Student: What chemical problem does this site pose? The target is an NlpC/P60 domain-containing protein from Eubacteriales.

Target sequence: MKYLKSKLFTSLFATLLILSFCMAKPAQVHASNADSAKMARWMSICSSMADNIEKKHFVYSNGGTARTYNSAVKRSRRSNCALYVSWCLQKYGALGSGQTFYIRRGSSSIRKNFGHWKKKKVQVIRVNKRASRVNLKKGDVVLWSGLGHTNIYAGKNSSGERLWFDAGKAATYGHHSGSRFNNIGKKTQGYLNSKTVSYIIRIKGL

Starting binder, a 79-residue minibinder: DDDDDDDDEDDRVFDLLEKLEKMTDEQIEEKFEKFLKKHPDVAKYLQKEFKDYMKNNGSEDDAFAFMIAQVAKAIVKFQ

Predicted starting complex, target first:
Amino acid sequence: MKYLKSKLFTSLFATLLILSFCMAKPAQVHASNADSAKMARWMSICSSMADNIEKKHFVYSNGGTARTYNSAVKRSRRSNCALYVSWCLQKYGALGSGQTFYIRRGSSSIRKNFGHWKKKKVQVIRVNKRASRVNLKKGDVVLWSGLGHTNIYAGKNSSGERLWFDAGKAATYGHHSGSRFNNIGKKTQGYLNSKTVSYIIRIKGL
Amino acid sequence: DDDDDDDDEDDRVFDLLEKLEKMTDEQIEEKFEKFLKKHPDVAKYLQKEFKDYMKNNGSEDDAFAFMIAQVAKAIVKFQ
């Protein structure tokens, strides 16, 4: 309802809005433009970070890394799944500059790392359920039990398959050091549907 | 380095989106309409992208977030 309140429909953008109203589902509640801008910013940060890590030839590594993206791009050009997510959260403002987290210690270690997080910016949800049975919201940071992995839920494609923003070596068990990324960017990862989600980190107000 | 220029453009997009988060729906719509009237070729391109996105995704709220990001990117690029 809110997105089609333009006063005059004489521009190409106004025509676009009218067409989308005619295609809209009946009786729905729409996010405000401001709420849509929040999701746009988070998704744009996640997409841009993955693209930059790939095109700037970052190496997958757990060692010799930097606490911020800006430092890494100038020095180490090393990243991993947790640093990618940390740097995205820093750009969004959910983590302070230089604040990062690790995943190798499991769920209890995640609590210790969250002591540095801006708690009024995120909700940390303990899940411990198979991903196929978890109701994910677009933008959720997901921590995987037993995989030593984290990524960001990016919604579904037109086939109903879940999309993930990822910065991993492989979409399987374990982390790999000293090698190239081979699972970076927004992709389906169907094998994750049978894996266990340990925690969700959800940005408040998305 | 050329890498730094790409990062600066990205940051300007993020900054613009953060400003939009603090505006009313009417203010955002007026800002976008003013820009698109000045850039009818960009407006036509974005209309096609919106149509294709809606055909493939189905959710109006997701489509709106996508399009807000695309218009913000265009504003930053064409200044």

Tutor: The binder must satisfy charged and greasy surfaces at once. Its acidic first helix faces the target's R41, K55, K56, R77 and K91, while later helices meet an alanine-rich patch and a hydrophobic stretch near the target's N-terminus. Every structure and outcome here is computed, with no measured affinity behind it.

Student: Is the variant with L17I, L20M and G58Y a better binder than its parent, the starting design?

Tutor: No, it is predicted to be far poorer, with no reliable placement on the target. In the parent, binder L17 rests against the target's A40 and R41, L20 grazes A34 and A37, and G58 has no lasting contact. Isoleucine branches nearer the backbone and may fit badly, but the three substitutions cannot be separated.

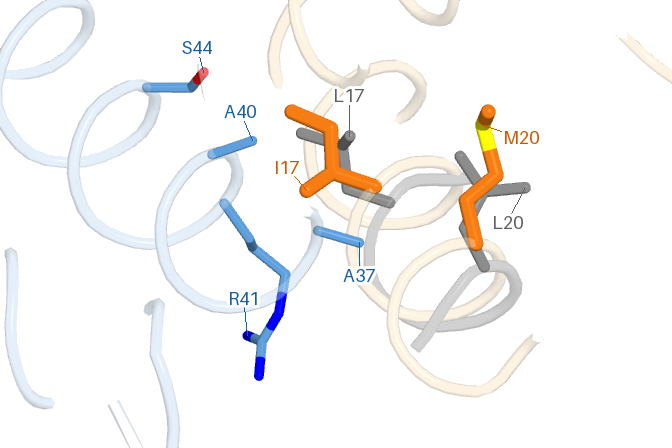
L17I and L20M, overlaid on the parent's pose near target A37, A40, R41 and S44, with old side chains gray, new ones orange and target residues blue. Dashes in these pictures mark polar contacts in a single prediction; a bond that most other predictions lack is treated as absent in the text.

Student: Is D3S, L17E and E21M tighter or looser than the parent?

Tutor: Much looser by prediction, with no dependable pose. Binder D3 and E21 lose the charges that pair with the target's R77 and R41, and L17E puts a charge against target A40. Any of these could contribute.

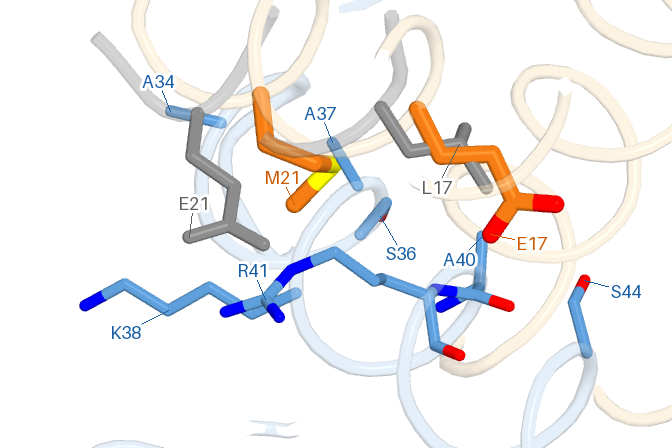
E21M and L17E, overlaid on the parent's pose near target A37, K38, A40 and R41.

Student: What's the verdict on E21M with M23V?

Tutor: Unfavorable: far weaker predicted binding, and no settled pose. In the parent, binder E21 lies against the target's A37 and K38 and pairs with R41, while binder M23, in a loop, only brushes A34. E21M recurs, which makes it suspect, but it never appears alone.

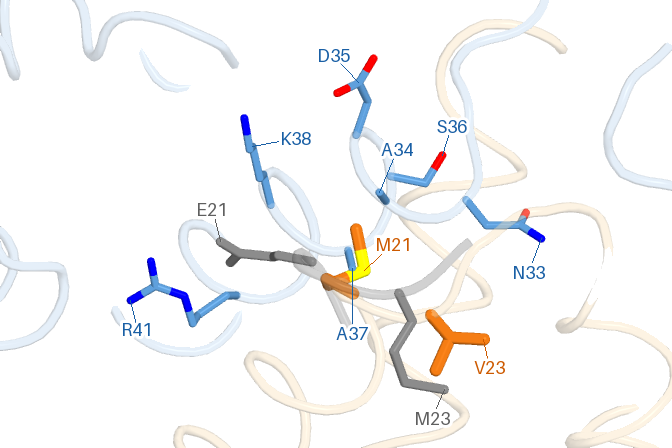
E21M and M23V, overlaid on the parent's pose near target A34, A37, K38 and R41.

Student: Would passing over F50W with N56Q mean missing a better binder?

Tutor: No, it is expected to bind about the same. Binder F50 touches the target's S20, whereas tryptophan finds no steady partner. Q56 forms backbone hydrogen bonds with target S158, which N56 only skims. The pose shifts, and gains and losses may cancel.

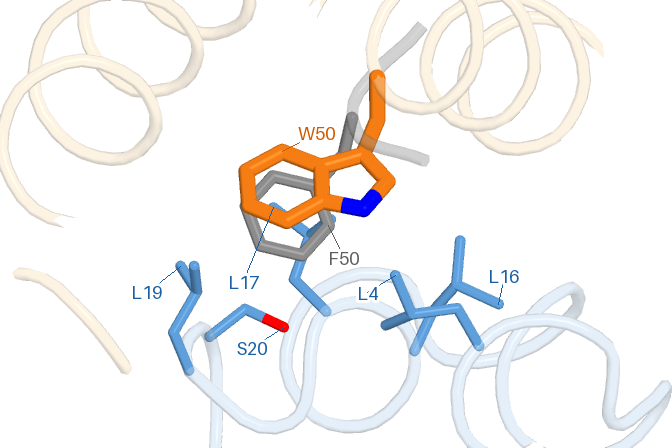
F50W, with target L16, L17, L19 and S20.

Student: Where does E18Q with A69V belong: stronger, weaker or no change?

Tutor: Much weaker, as modelled, with no trustworthy pose. Binder E18 lies against the target's R41, and glutamine removes its complementary charge. A69, in helix 4, sits just off the target's A40 and S44, where valine may be too bulky.

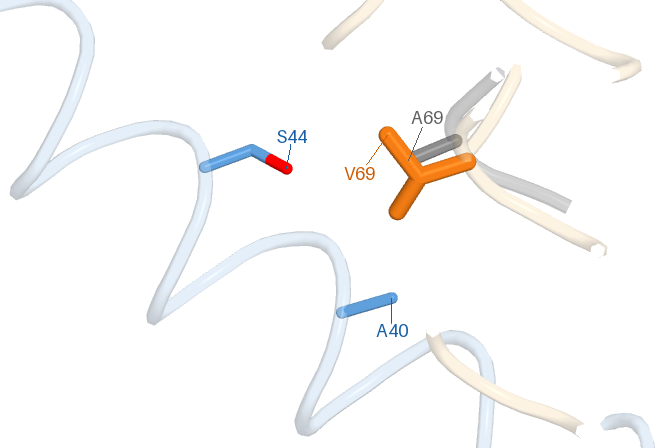
A69V, with target A40 and S44.

Student: Would you tag E18Q with A69F better, worse or a tie?

Tutor: Worse by a wide predicted margin, again without a credible pose. Both larger residues at binder position 69 fare badly, consistent with limited room, but both come with E18Q, so crowding remains an inference.

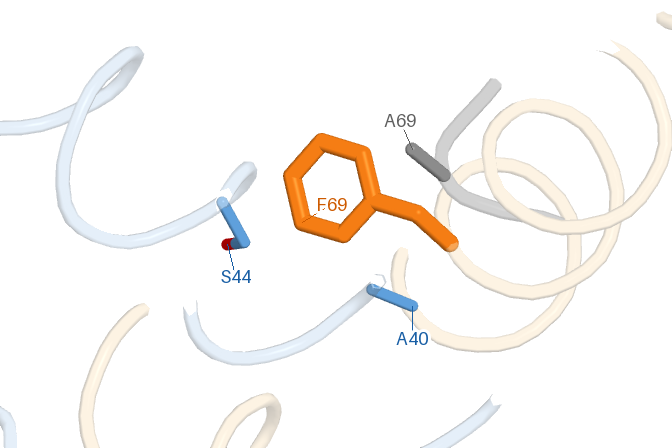
A69F, with target A40 and S44.

Student: Does combining E18Q, M23Y, D25M and D62L give a better binder?

Tutor: No, a poorer one is predicted, in a different pose. Binder D25 hydrogen-bonds with the target's N33, and D62 forms a salt bridge with K138. M25 instead meets target S36, A37 and A40, and L62 meets A154, L163 and F165. Q18 and Y23 make only glancing contact. The new greasy contacts apparently fail to repay the lost polar ones.

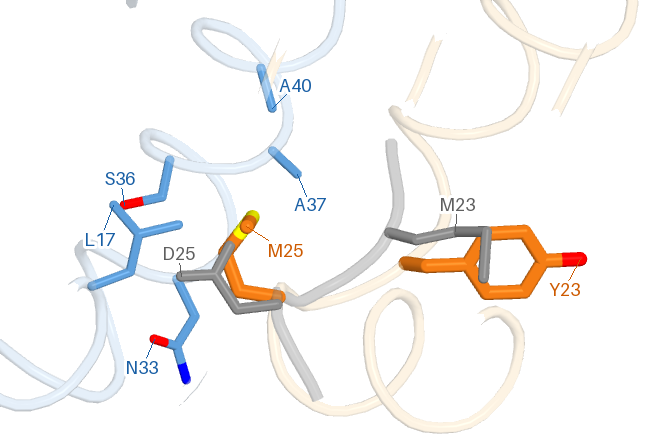
D25M and M23Y, with the old binder overlaid on the new pose near target N33, S36, A37 and A40.

Student: Tighter or looser with F14W, L20E, E21D and K37E?

Tutor: Far looser in the prediction, with no convincing placement. Binder F14 nestles among the target's S44, I45, S48 and K91, a space tryptophan may overfill. E21D shortens the reach toward target R41, while L20E and K37E add negative charge at marginal contacts. The cause is unresolved.

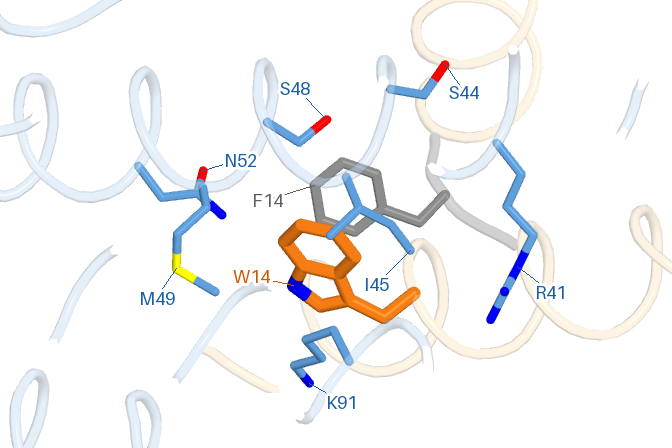
F14W, with target S44, I45, S48 and K91.

Student: What's the verdict on D10E, E21D, L46D and I68F?

Tutor: Strongly unfavorable for predicted binding, and the pose is undetermined. Binder D10 hydrogen-bonds to the target's S48 and N52, and I68 fits against N33, S36, A37 and A40. Larger replacements could disturb both. E21D again shortens an acid, and L46D puts a charge in helix 3, possibly harming the fold.

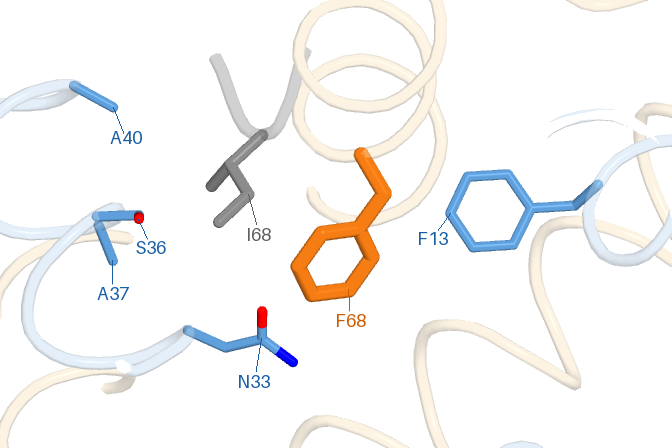
I68F, overlaid on the parent's pose near target N33, S36, A37 and A40.

Student: Would skipping I28R with Q47L mean missing a better binder?

Tutor: No, predicted binding declines. Binder R28 adds a hydrogen bond to the target's N33, which I28 simply touches, and position 47 moves from target L16 to A14 and L17. But the pose shifts and binder D25 loses its hydrogen bonds to N33, perhaps a poor exchange.

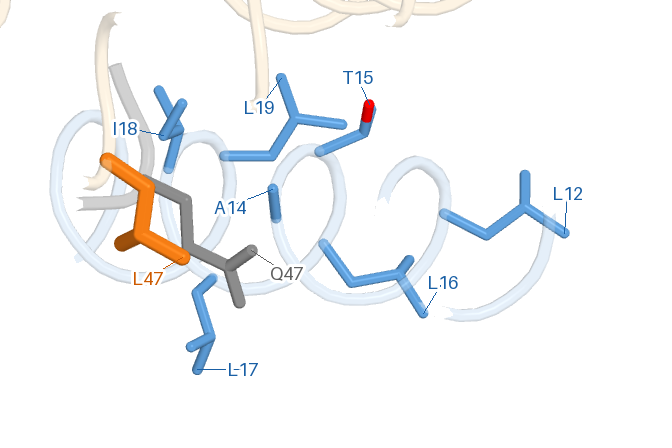
Q47L, with target A14, L16 and L17.

Student: Stronger, weaker or no change for E33Q with F64L?

Tutor: Stronger by prediction, so this becomes the parent. Binder F64 contacts the target's L17 and S36; L64 keeps S36 and reaches C22 and M23. Position 33 stays peripheral. The pose shifts, binder F50 leaves target S20, and binder N57 gains a hydrogen bond to S158. The smaller leucine may allow closer seating, though neither substitution is isolated.

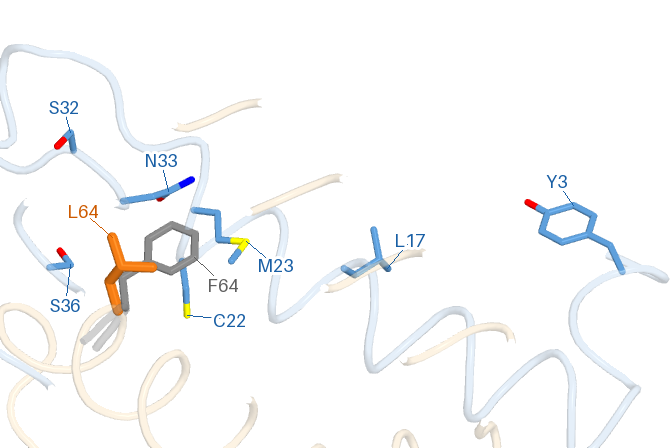
F64L, with target L17, C22, M23 and S36.

Student: Better, worse or a tie for E21G, A65S and M67F?

Tutor: Better, as computed, and all three carry forward. Binder G21 gives up the salt bridge to the target's R41, while binder F14 gains a backbone hydrogen bond to that arginine. S65 retains target S36 and A40 but loses M39, and F67 touches I18 as well as L19. The bridge is therefore dispensable here, and its loss alone is a doubtful explanation for the earlier results with E21M and E21D.

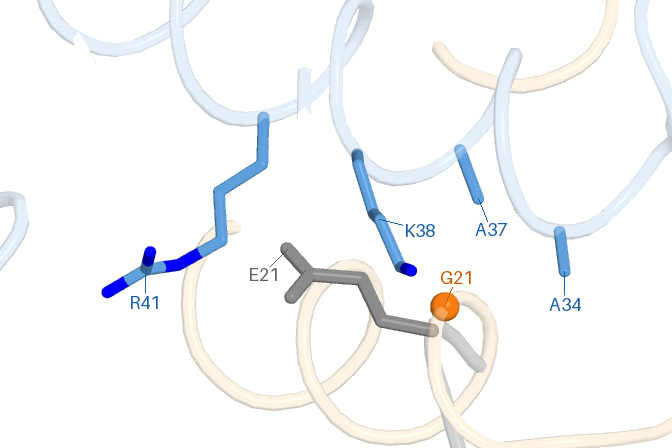
E21G, with target A34, A37, K38 and R41.

Student: Is L17Q with E60D a better binder than this parent?

Tutor: No, it is predicted to be much poorer, with no reliable pose. Binder E60 has no lasting target contact, so suspicion falls on losing L17 against the target's A40 and R41. Isoleucine, glutamate and glutamine there all accompany large losses, suggesting that leucine's shape and greasiness both matter.

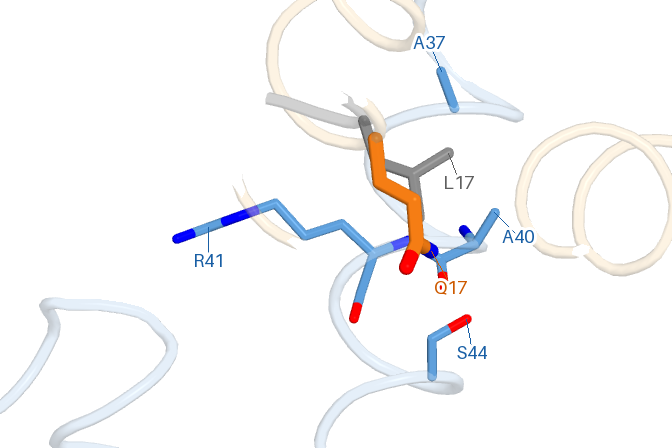
L17Q, overlaid on the parent's pose near target A37, A40, R41 and S44.

Student: Is D11E, D25S and Q47M tighter or looser?

Tutor: Looser, as modelled. Binder E11 preserves the salt bridge to the target's K91, and M47 settles against A14, which Q47 only grazes. S25 hydrogen-bonds to the backbone of target H30 and N33, but lacks D25's contacts with S32 and A34. That rearrangement is a plausible cost.

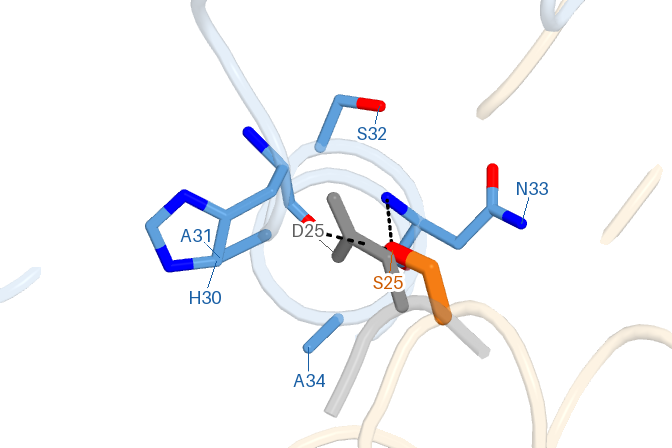
D25S, with target H30, S32, N33 and A34.

Student: What's the verdict on Q47M, F50L, K51E and E60P?

Tutor: Favorable: stronger predicted binding, making this the parent. Binder M47 again meets the target's A14, while L50 largely surrenders F50's contacts with I18 and C22. E51, like K51, has no steady partner. P60 only brushes target S158, but nearby binder N57 gains contact with N157 and a hydrogen bond to S159. Proline may steady the neighboring loop. Q47M also appears in the preceding variant, so it does not guarantee a gain.

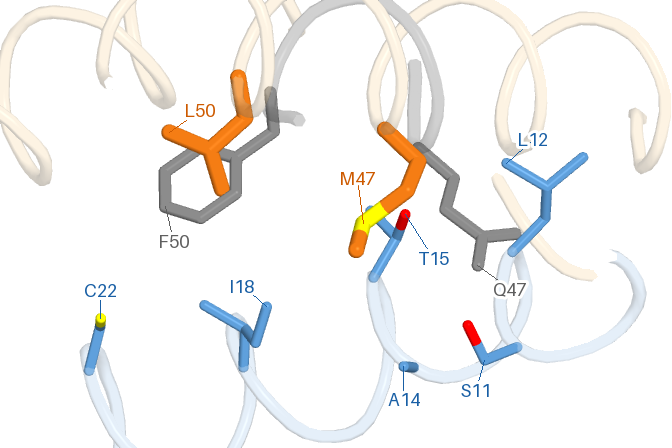
Q47M and F50L, with target A14, I18 and C22.

Student: Would leaving out L20G, D25E, I28R and D61M mean missing a better binder?

Tutor: No, predicted binding falls sharply, and no clear pose emerges. Binder D25 and I28 both hold the target's N33 and A34, and longer side chains may disrupt that fit. L20G could also loosen helix 1, while D61 has no steady target contact to lose.

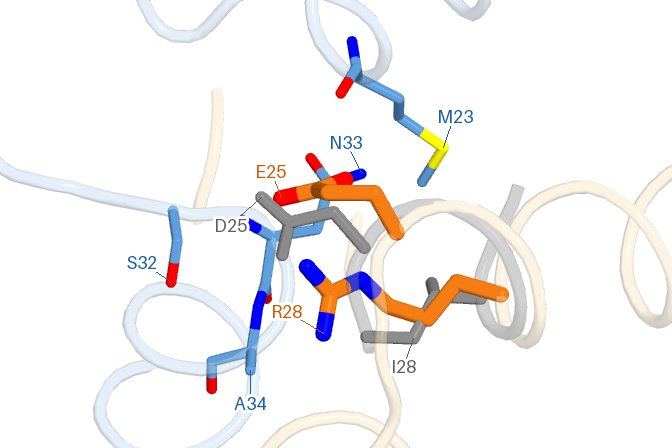
D25E and I28R, overlaid on the parent's pose near target S32, N33 and A34.

Student: Which design comes out best overall?

Tutor: The one carrying E21G, E33Q, Q47M, F50L, K51E, E60P, F64L, A65S and M67F. It is predicted to bind far better than the start, with a confidently modelled interface.

Final sequence: DDDDDDDDEDDRVFDLLEKLGKMTDEQIEEKFQKFLKKHPDVAKYLMKELEDYMKNNGSPDDALSFFIAQVAKAIVKFQ

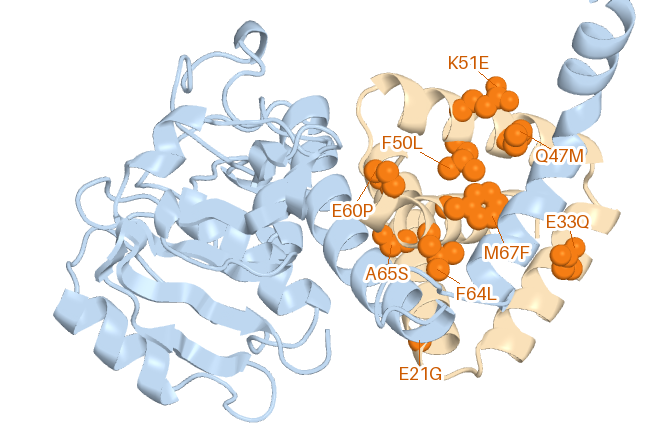
The final complex, with the target pale blue, the binder pale orange and side chains that differ from the start as orange spheres.

Student: So what does this target want from a binder?

Tutor: The predictions favor an acidic first helix: binder D3, D6, D7 and D11 pair with the target's R77, K55, K56 and K91, and D10 hydrogen-bonds to S48 and N52. Further along, they favor phenylalanine at 14 against target I45, leucine at 17 against A40 and R41, and glutamate at 18 beside R41.

Around the target's N33 to A40, they favor binder D25 for hydrogen bonding, compact hydrophobic side chains at 28, 64 and 68, and a small residue at 65. At the edges, binder M47 meets target A14, N57 bonds to S158 and S159, and D62 pairs with K138.

They disfavor replacing binder L17 or D25, arginine at 28, and extra bulk at 14, 68 or 69. Since every variant combines substitutions, these preferences are inferences, best supported where different replacements at one position fare alike.